Scientist: The target is an EVE domain-containing protein from Gammaproteobacteria, possibly just one domain of it. Its sequence is: MKEQFVDQREDNAASFMDRKTFMLNTNYNNDEETHFDMLKNQEAAAFCKGWKEYISQLSKGDTVYLYQSGVGIIASGVVDGELVKSEHYGVADDKYAKSLKDFKTGFKAISARRFKELTGGGNAANLLI

The 91-residue starting minibinder is: SSEVTVPFNIVDERIIIHPIIRVGGRTFHVPILREYLEPPTDDEIDEIIEMSLMLLAISGVPGVARFKDALLRRLLEAREEIRRRIEELRQ

Structure prediction before any mutation:
């Protein structure tokens, strides 16, 4: 990738460590219990072979937004914990999770429609504060 | 054009779709942790685009609409590749 004009100073820590930002679906429509457990435990989690391994791609310092299908963005946090493997519905190590610090929730969900209405198509970085 | 990729994986006949957008030295991930047993529908593709654009916008990336066509093109390409892979696996 060719370097841009600016050295990405607002991302200086990210250029030192590959800075990543994730949006993770809580899977509410298929499993409400896992959705609420992720919110209660303040964590990024995924379940079952082929899916749970995606949690291993999260690195300390990565930003995660939690998304509920049909609703929008409902929470955010910063990866702070080590990988935890646990039992899910009787299957050993079928849940992978990493804890999130600076966890924010309880705000009105940010749908694509609400996002457009609030910003007029502009920068929406303030919507989570 | 933009740095949009849409890798996918098929594990035990389940489809995992993972848009990745690189812009301004930042990397944005939209792993679709939903079980797709069939290639995503047009409505599901629209939701994936919505999630991707919202992620970019809330993260301070300006003019996110410029990524819509690239996301759509890459998702449609991924869907065709998924269809081919499923047909091969079912033979």
């Amino acid at each position: 990738m060719k370097e841009q004009f600016v050295d990405q100073r607002e991302d200086n820590a990210a250029s030192f460590m590959d800075r990543k930002t994730f949006m993770l679906n809580t899977n509410y429509n298929n499993d409400e219990e896992t959705h609420f457990d992720m919110l209660k435990n303040q964590e990024a989690a995924a379940f079952c072979k082929g899916w749970k391994e995606y949690i291993s791609q999260l690195s300390k310092g990565d930003t995660v937004y939690l998304y509920q299908s049909g609703v929008g963005i409902i929470a955010s946090g910063v990866v702070d914990g080590e990988l935890v493997k646990s039992e899910h519905y009787g299957v050993a190590d079928d849940k992978y999770a990493k804890s999130l610090k600076d966890f924010k929730t309880g705000f009105k969900a940010i749908s694509a429609r609400r996002f457009k209405e609030l910003t007029g198509g502009g920068n929406a970085a303030n919507l989570l504060i | 054009s933009s740095e949009v990729t849409v890798p996918f994986n098929i594990v035990d006949e389940r489809i995992i779709i993972h848009p990745i957008i690189r812009v301004g030295g930042r990397t944005f991930h939209v792993p679709i942790l939903r079980e797709y047993l069939e290639p995503p529908t047009d409505d599901e593709i629209d939701e994936i685009i919505e999630m991707s654009l919202m992620l970019l916008a809330i993260s301070g990336v300006p003019g996110v609409a410029r990524f819509k066509d690239a996301l759509l093109r890459r998702l449609l390409e991924a869907r065709e590749e998924i269809r081919r892979r499923i047909e091969e696996l079912r033979q």

Where does it sit?

Colleague: Against a target strand edge and the neighbouring helices and loops. All structures and binding outcomes here are computed predictions, not measurements. Swaps are always in the binder, and each mutant is compared with the parent sequence, the best design so far.

Scientist: Is R34V+E47V a downgrade from the parent sequence?

Colleague: Yes, a large predicted downgrade. Binder E47 hydrogen-bonds to target S69 and the G70 backbone, which valine's side chain cannot do, while R34 only grazes the target. The mutant has no reliable placement, and either swap could be responsible.

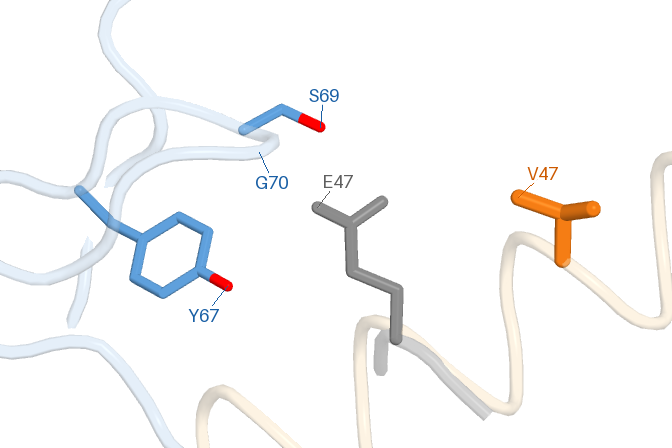
E47V is overlaid on the parent pose near target Y67, S69 and G70, with the old side chain gray, the new orange and target residues blue. These views use one predicted model apiece and draw its polar contacts as dashes; the text follows the consensus of the predictions, so the two can differ.

Scientist: Where does R26Y+M51L land?

Colleague: Far below the parent sequence in the predictions. Binder residue 26 goes from no steady contact to brushing target D102. The binder shifts, residue 51 trades target M23 and Y67 for L118 and T119, and binder P31 and L55 lose target F22.

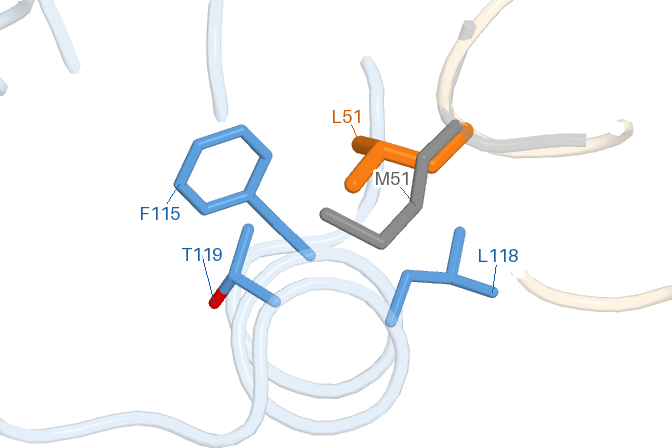
M51L is shown in the mutant pose with target F115, L118 and T119.

Scientist: How would you categorise R14I+F28Q?

Colleague: As sharply reducing predicted affinity. Binder R14 skims target C48, K49 and W51, and binder F28 rests on target T21. Losing that aromatic packing may matter, but the mutant's placement is too uncertain to tell.

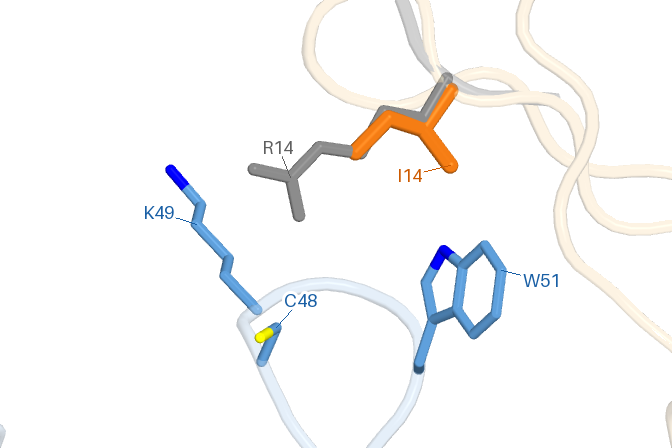
R14I is overlaid on the parent pose near target C48, K49 and W51.

Scientist: Should Y36F+E47L count as a downgrade?

Colleague: Yes, a severe one as modelled. Neither residue at binder position 36 steadily contacts the target. Leucine at 47 replaces glutamate's hydrogen bonds with faint contact to target Y67 and S69, and the binder moves, suggesting a lost polar anchor.

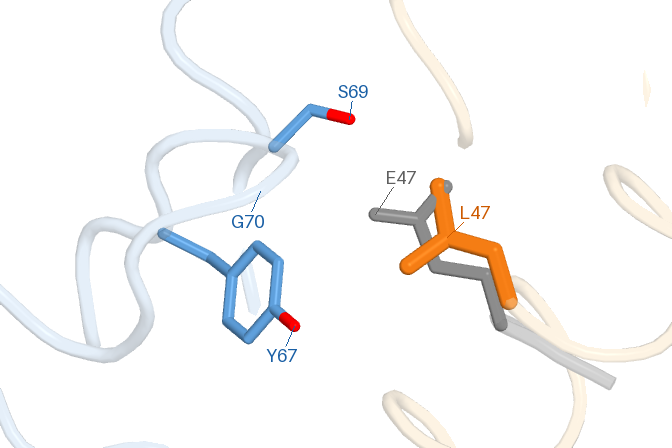
E47L is shown with target Y67, S69 and G70.

Scientist: Where does D12E+A57P fall?

Colleague: Far below the parent sequence, by prediction. Binder D12 has no steady target partner, whereas A57 meets target F115. Proline may disrupt the helix there, though no dependable complex emerges to show it.

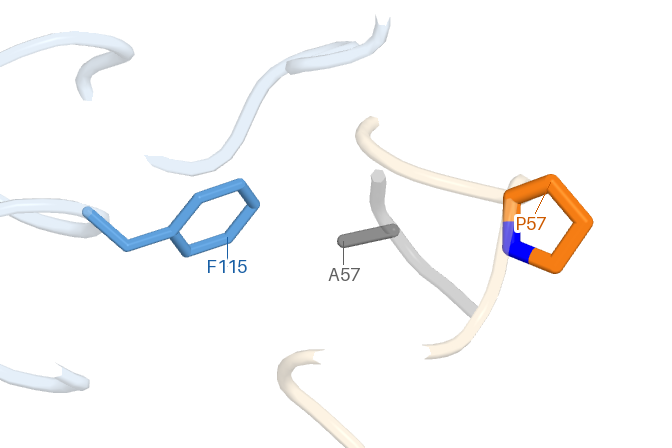
A57P is overlaid on the parent pose near target F115.

Scientist: Is I16L+R34I enhancing, reducing or neutral for affinity?

Colleague: Strongly reducing, as computed. Binder I16 nestles against target G50, W51 and Y54, and binder R34 lightly touches that same tryptophan. The mutant cannot be placed reliably, so altered shape and lost charge both remain possible causes.

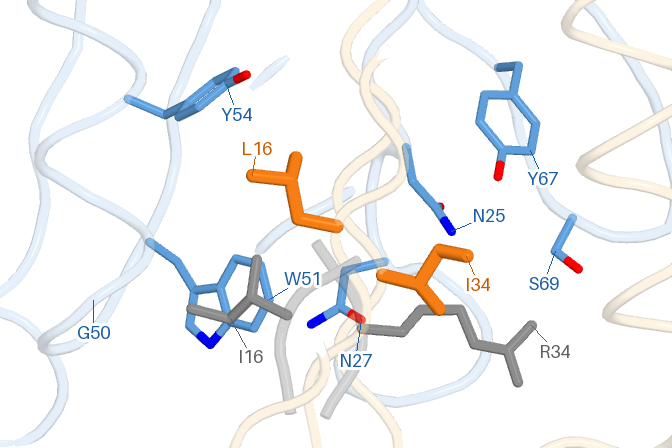
I16L+R34I is shown with target N25, N27, G50, W51 and Y54.

Scientist: Is E3K+E47N a step down?

Colleague: Yes, a large predicted one. Binder E3 makes no steady target contact. Asparagine at 47 is polar but shorter than glutamate and uncharged, so it may suit target S69 and G70 less well. The new contacts are uncertain.

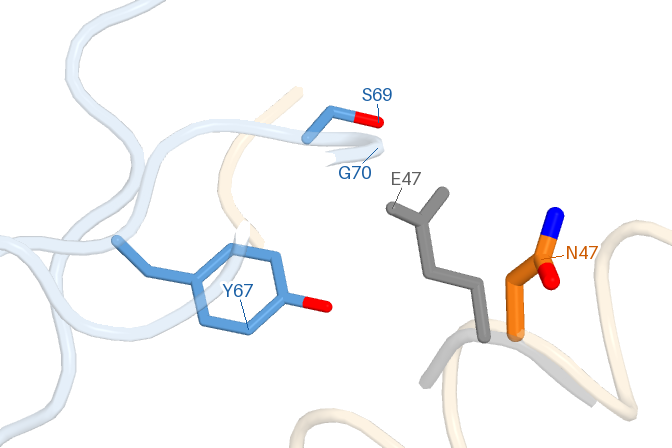
E47N is overlaid on the parent pose near target Y67, S69 and G70.

Scientist: Where does E50Q+L55I stand?

Colleague: Its predicted standing is far below the parent sequence. The binder shifts and residue 50 loosens against target A112, yet isoleucine keeps leucine's contacts with target T21, F22, M23 and Y65. The contacts hardly explain so large a drop.

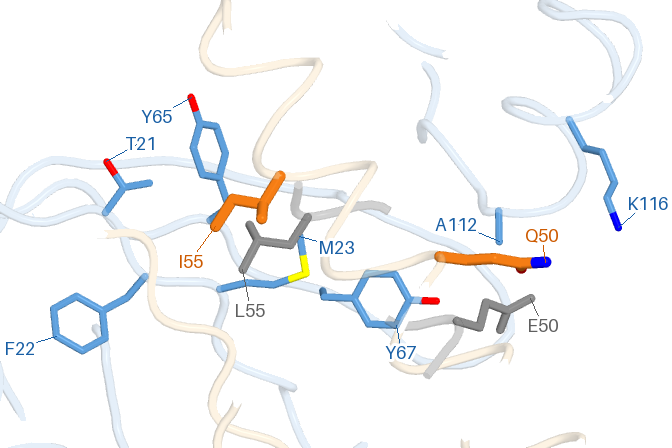
E50Q+L55I is shown with target T21, F22, M23, Y65, A112 and K116.

Scientist: Which category fits F28V+E50R?

Colleague: Much lower expected affinity. Valine shrinks the side chain against target T21, and arginine reverses the charge beside target A112. Repulsion from target K116 is conceivable, but the mutant has no trustworthy orientation.

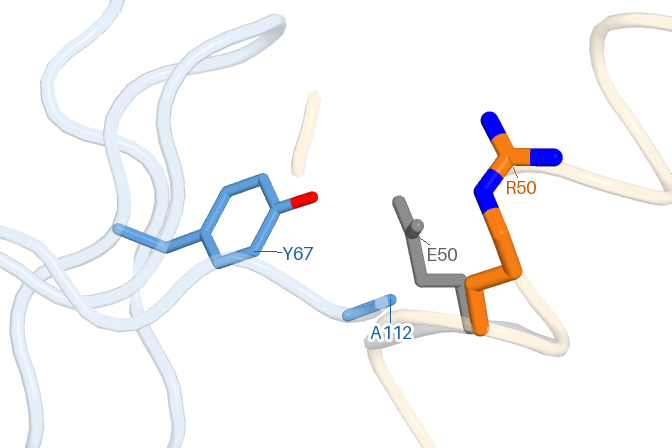
E50R is overlaid on the parent pose near target Y67 and A112.

Scientist: Would L33R+I58V be a downgrade?

Colleague: Yes, a steep computed one. Binder L33 lies against target L24, W51 and Y54, and binder I58 against target Y65. Adding charge to one hydrophobic contact and trimming the other plausibly hurts, although the resulting arrangement is unclear.

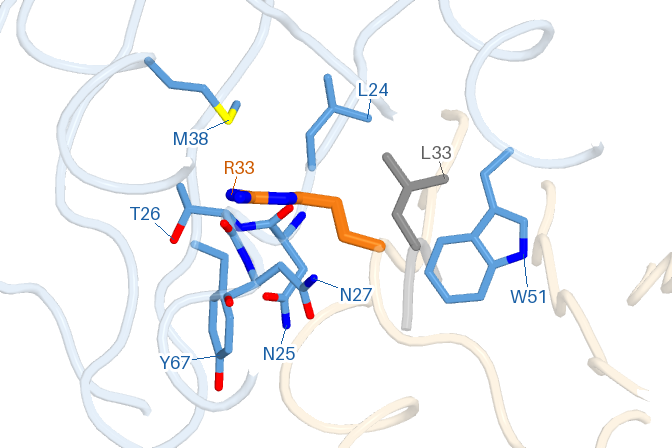
L33R is overlaid on the parent pose near target L24, N27 and W51.

Scientist: Where does D12S+F28Y land?

Colleague: Far below the parent sequence, as modelled. Binder D12 has no regular target contact, and tyrosine merely adds a hydroxyl to the ring beside target T21. Without a credible mutant complex, the loss goes unexplained.

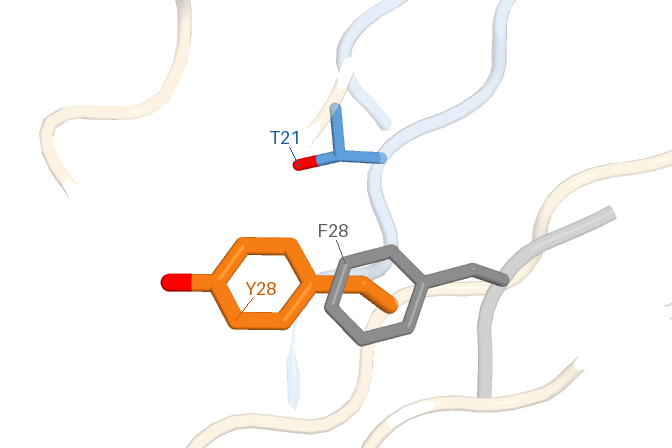
F28Y is shown with target T21.

Scientist: How do you classify H18S+M51V?

Colleague: As greatly reducing predicted affinity. Binder H18 leans on target Y54, and binder M51 on target M23 and Y67. Both replacements are shorter and might leave gaps, but where this mutant sits is unresolved.

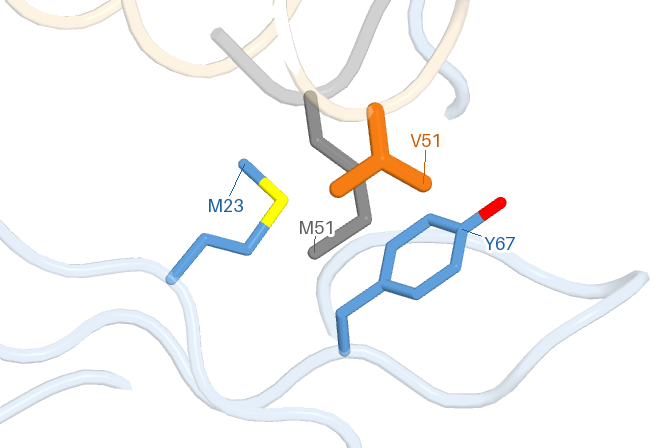
M51V is shown with target M23 and Y67.

Scientist: Is I16S+L55I a downgrade?

Colleague: Yes, by a wide predicted margin. Serine removes hydrophobic bulk facing target W51 and Y54. Isoleucine branches nearer the backbone than leucine, which may suit the binder helix beside target M23 less well. No reliable placement supports either explanation.

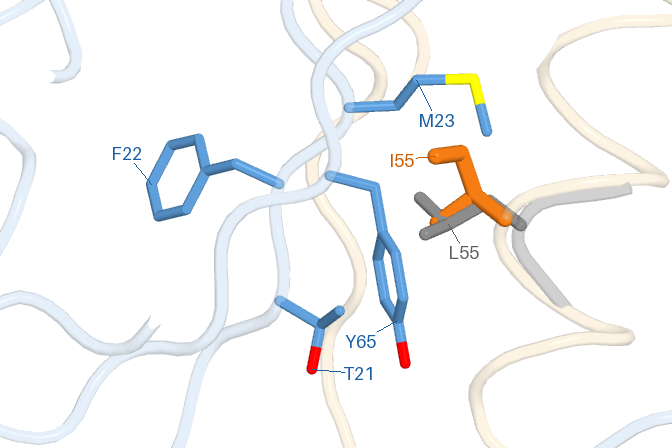
L55I is overlaid on the parent pose near target T21, F22, M23 and Y65.

Scientist: Where does H29N+R34I come out?

Colleague: Far below the parent sequence in predicted binding. Binder R34 is peripheral, but H29 contacts target K20 and F22 and forms backbone hydrogen bonds with T21 and M23. Asparagine could keep those bonds, so the ring may matter, though the new contacts are unknown.

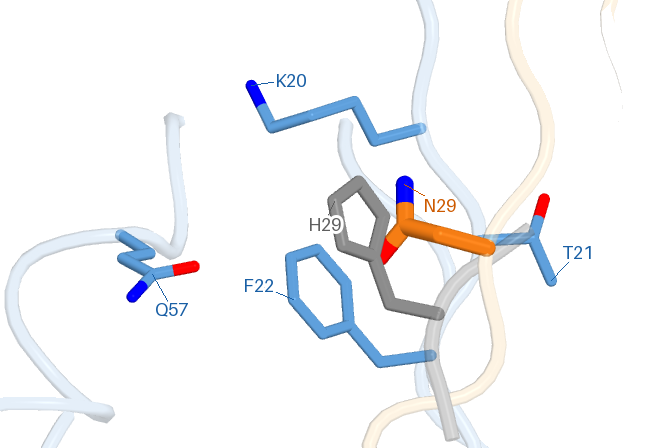
H29N is overlaid on the parent pose near target K20, T21, F22 and Q57.

Scientist: How would you categorise F28Y+L55D?

Colleague: Heavily affinity-reducing, by prediction. Besides the added hydroxyl near target T21, it puts a charge where leucine meets target F22, M23 and Y65. Burying aspartate is probably costly, and no convincing complex results.

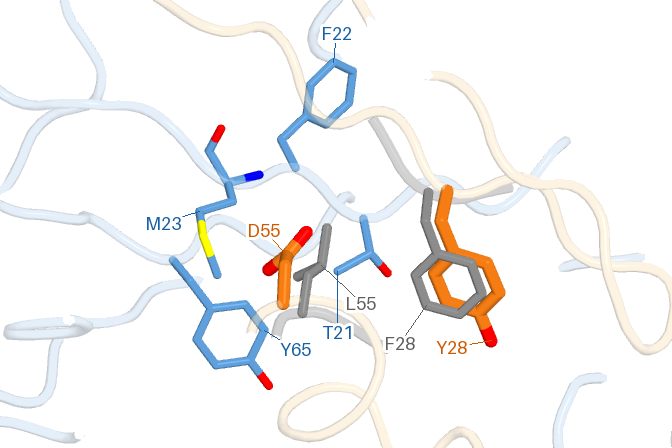
F28Y+L55D is overlaid on the parent pose near target T21, F22, M23 and Y65.

Scientist: Is E50G+M54L a downgrade?

Colleague: No, a large predicted upgrade, and it becomes the parent sequence. Methionine at 54 contacts target Y67, I73 and I110 through A112; leucine instead meets M23, I73 and F115. Glycine only skims target A112, where glutamate rests. The binder shifts: its D46 gains a salt bridge to target K116, its M51 reaches target A112, its P31 trades target F22 for W51, and its L33 leaves target Y54. Less bulk at 50 may let the helix reseat, but neither swap is isolated.

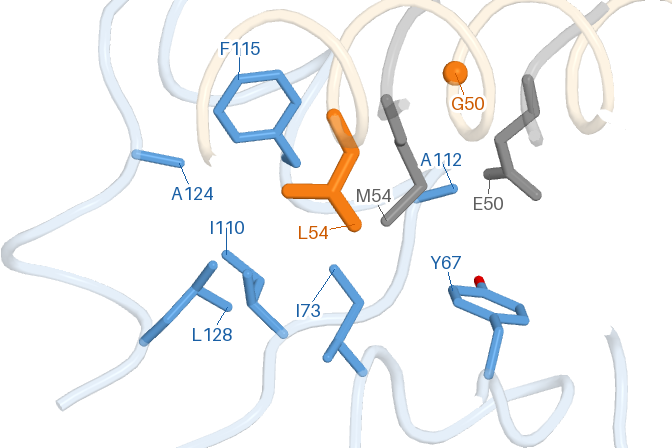
E50G+M54L is shown with target Y67, I73, A112 and F115.

Scientist: Where does L54F+V64L land relative to that?

Colleague: Far below it, as computed. Binder L54 fits among target M23, I73 and F115, and binder V64 lies against target G121 and G122. Larger side chains may crowd either spot, though the mutant's position is uncertain.

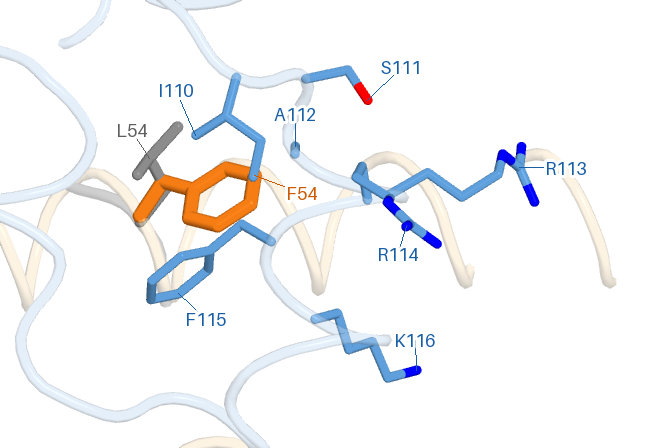
L54F is overlaid on the parent pose near target I110, A112, F115 and K116.

Scientist: Which category fits P31L+I32T?

Colleague: Affinity-enhancing in the predictions, so both swaps join the parent sequence. Leucine keeps proline's contacts with target W51 and Y54, adds F22 and L24, and forms backbone hydrogen bonds with M23 and N25. Proline lacks a backbone NH, so replacing it plausibly extends the strand pairing. Binder residue 32 grazes target W51 before and after, but could still contribute. Binder L33 gains target N27 and binder E35 hydrogen-bonds to target N30, while contacts from binder I16 to target G50 and binder V64 to target G121 disappear.

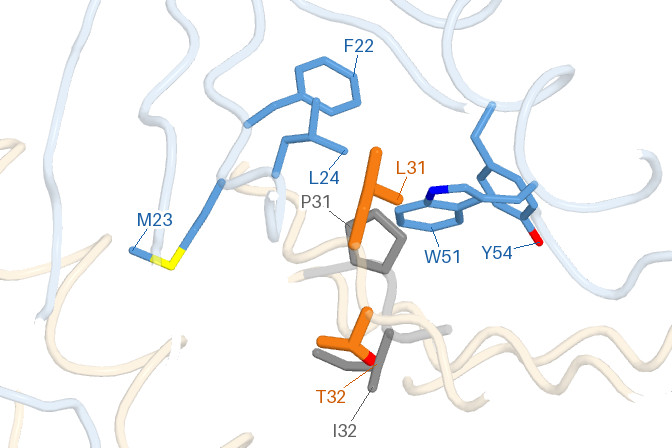
P31L+I32T is shown with target F22, M23, L24, W51 and Y54.

Scientist: Should L31R+A57W count as a downgrade?

Colleague: Yes, a large predicted one. Arginine retains leucine's contacts and adds a hydrogen bond to target Q57. Tryptophan keeps target F115 and reaches L128, which binder L54 loses, while binder K68 loses its hydrogen bond to the target K116 backbone. Buried charge or crowding may outweigh the additions.

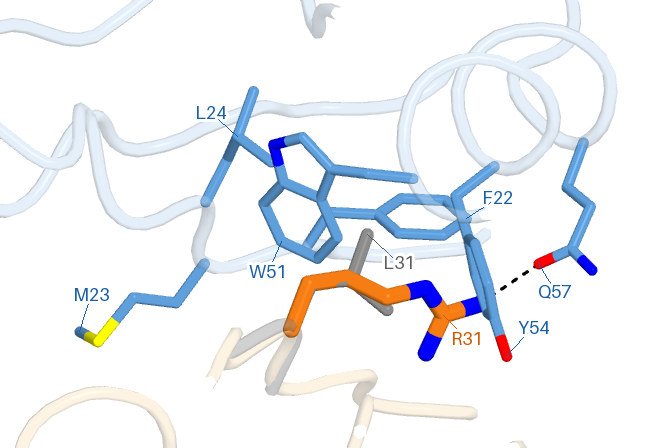
L31R is shown with target F22, L24, W51, Y54 and Q57.

Scientist: Which design is best overall?

Colleague: The one carrying P31L+I32T+E50G+M54L, predicted to be far better than the start, with a confidently modelled interface: SSEVTVPFNIVDERIIIHPIIRVGGRTFHVLTLREYLEPPTDDEIDEIIGMSLLLLAISGVPGVARFKDALLRRLLEAREEIRRRIEELRQ

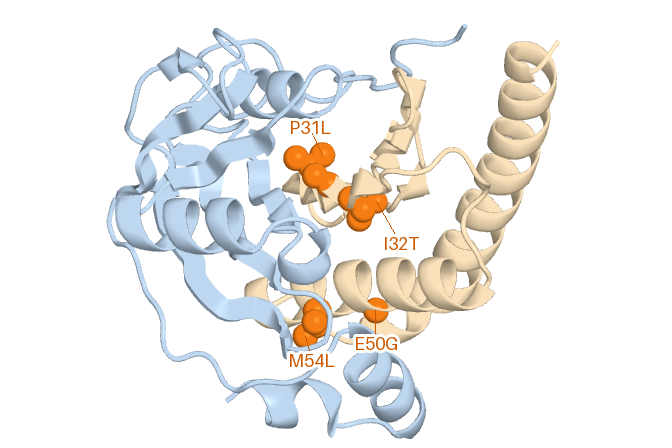
The final complex shows the target in pale blue, the binder in pale orange and side chains differing from the start as orange spheres.

Scientist: What does this target want from a binder?

Colleague: The predictions favor a strand that pairs with the target's edge, through backbone hydrogen bonds from binder T27, H29 and L31 to target T21, M23 and N25. They favor aliphatic side chains at binder positions 16, 31 and 33 around target W51, with phenylalanine kept at 28.

Along the binder helix, they favor hydrophobic M51, L54, L55 and I58 over the surface around target M23, Y65, Y67 and F115, with small residues at 50 and 57. Polar contacts complete the interface: binder E47 hydrogen-bonds to target S69, and binder D46 forms a salt bridge with target K116.

They argue against replacing E47, putting charge at 31, 33 or 55, proline or tryptophan at 57, and phenylalanine at 54. Because the swaps come in pairs, each single-position preference remains an inference.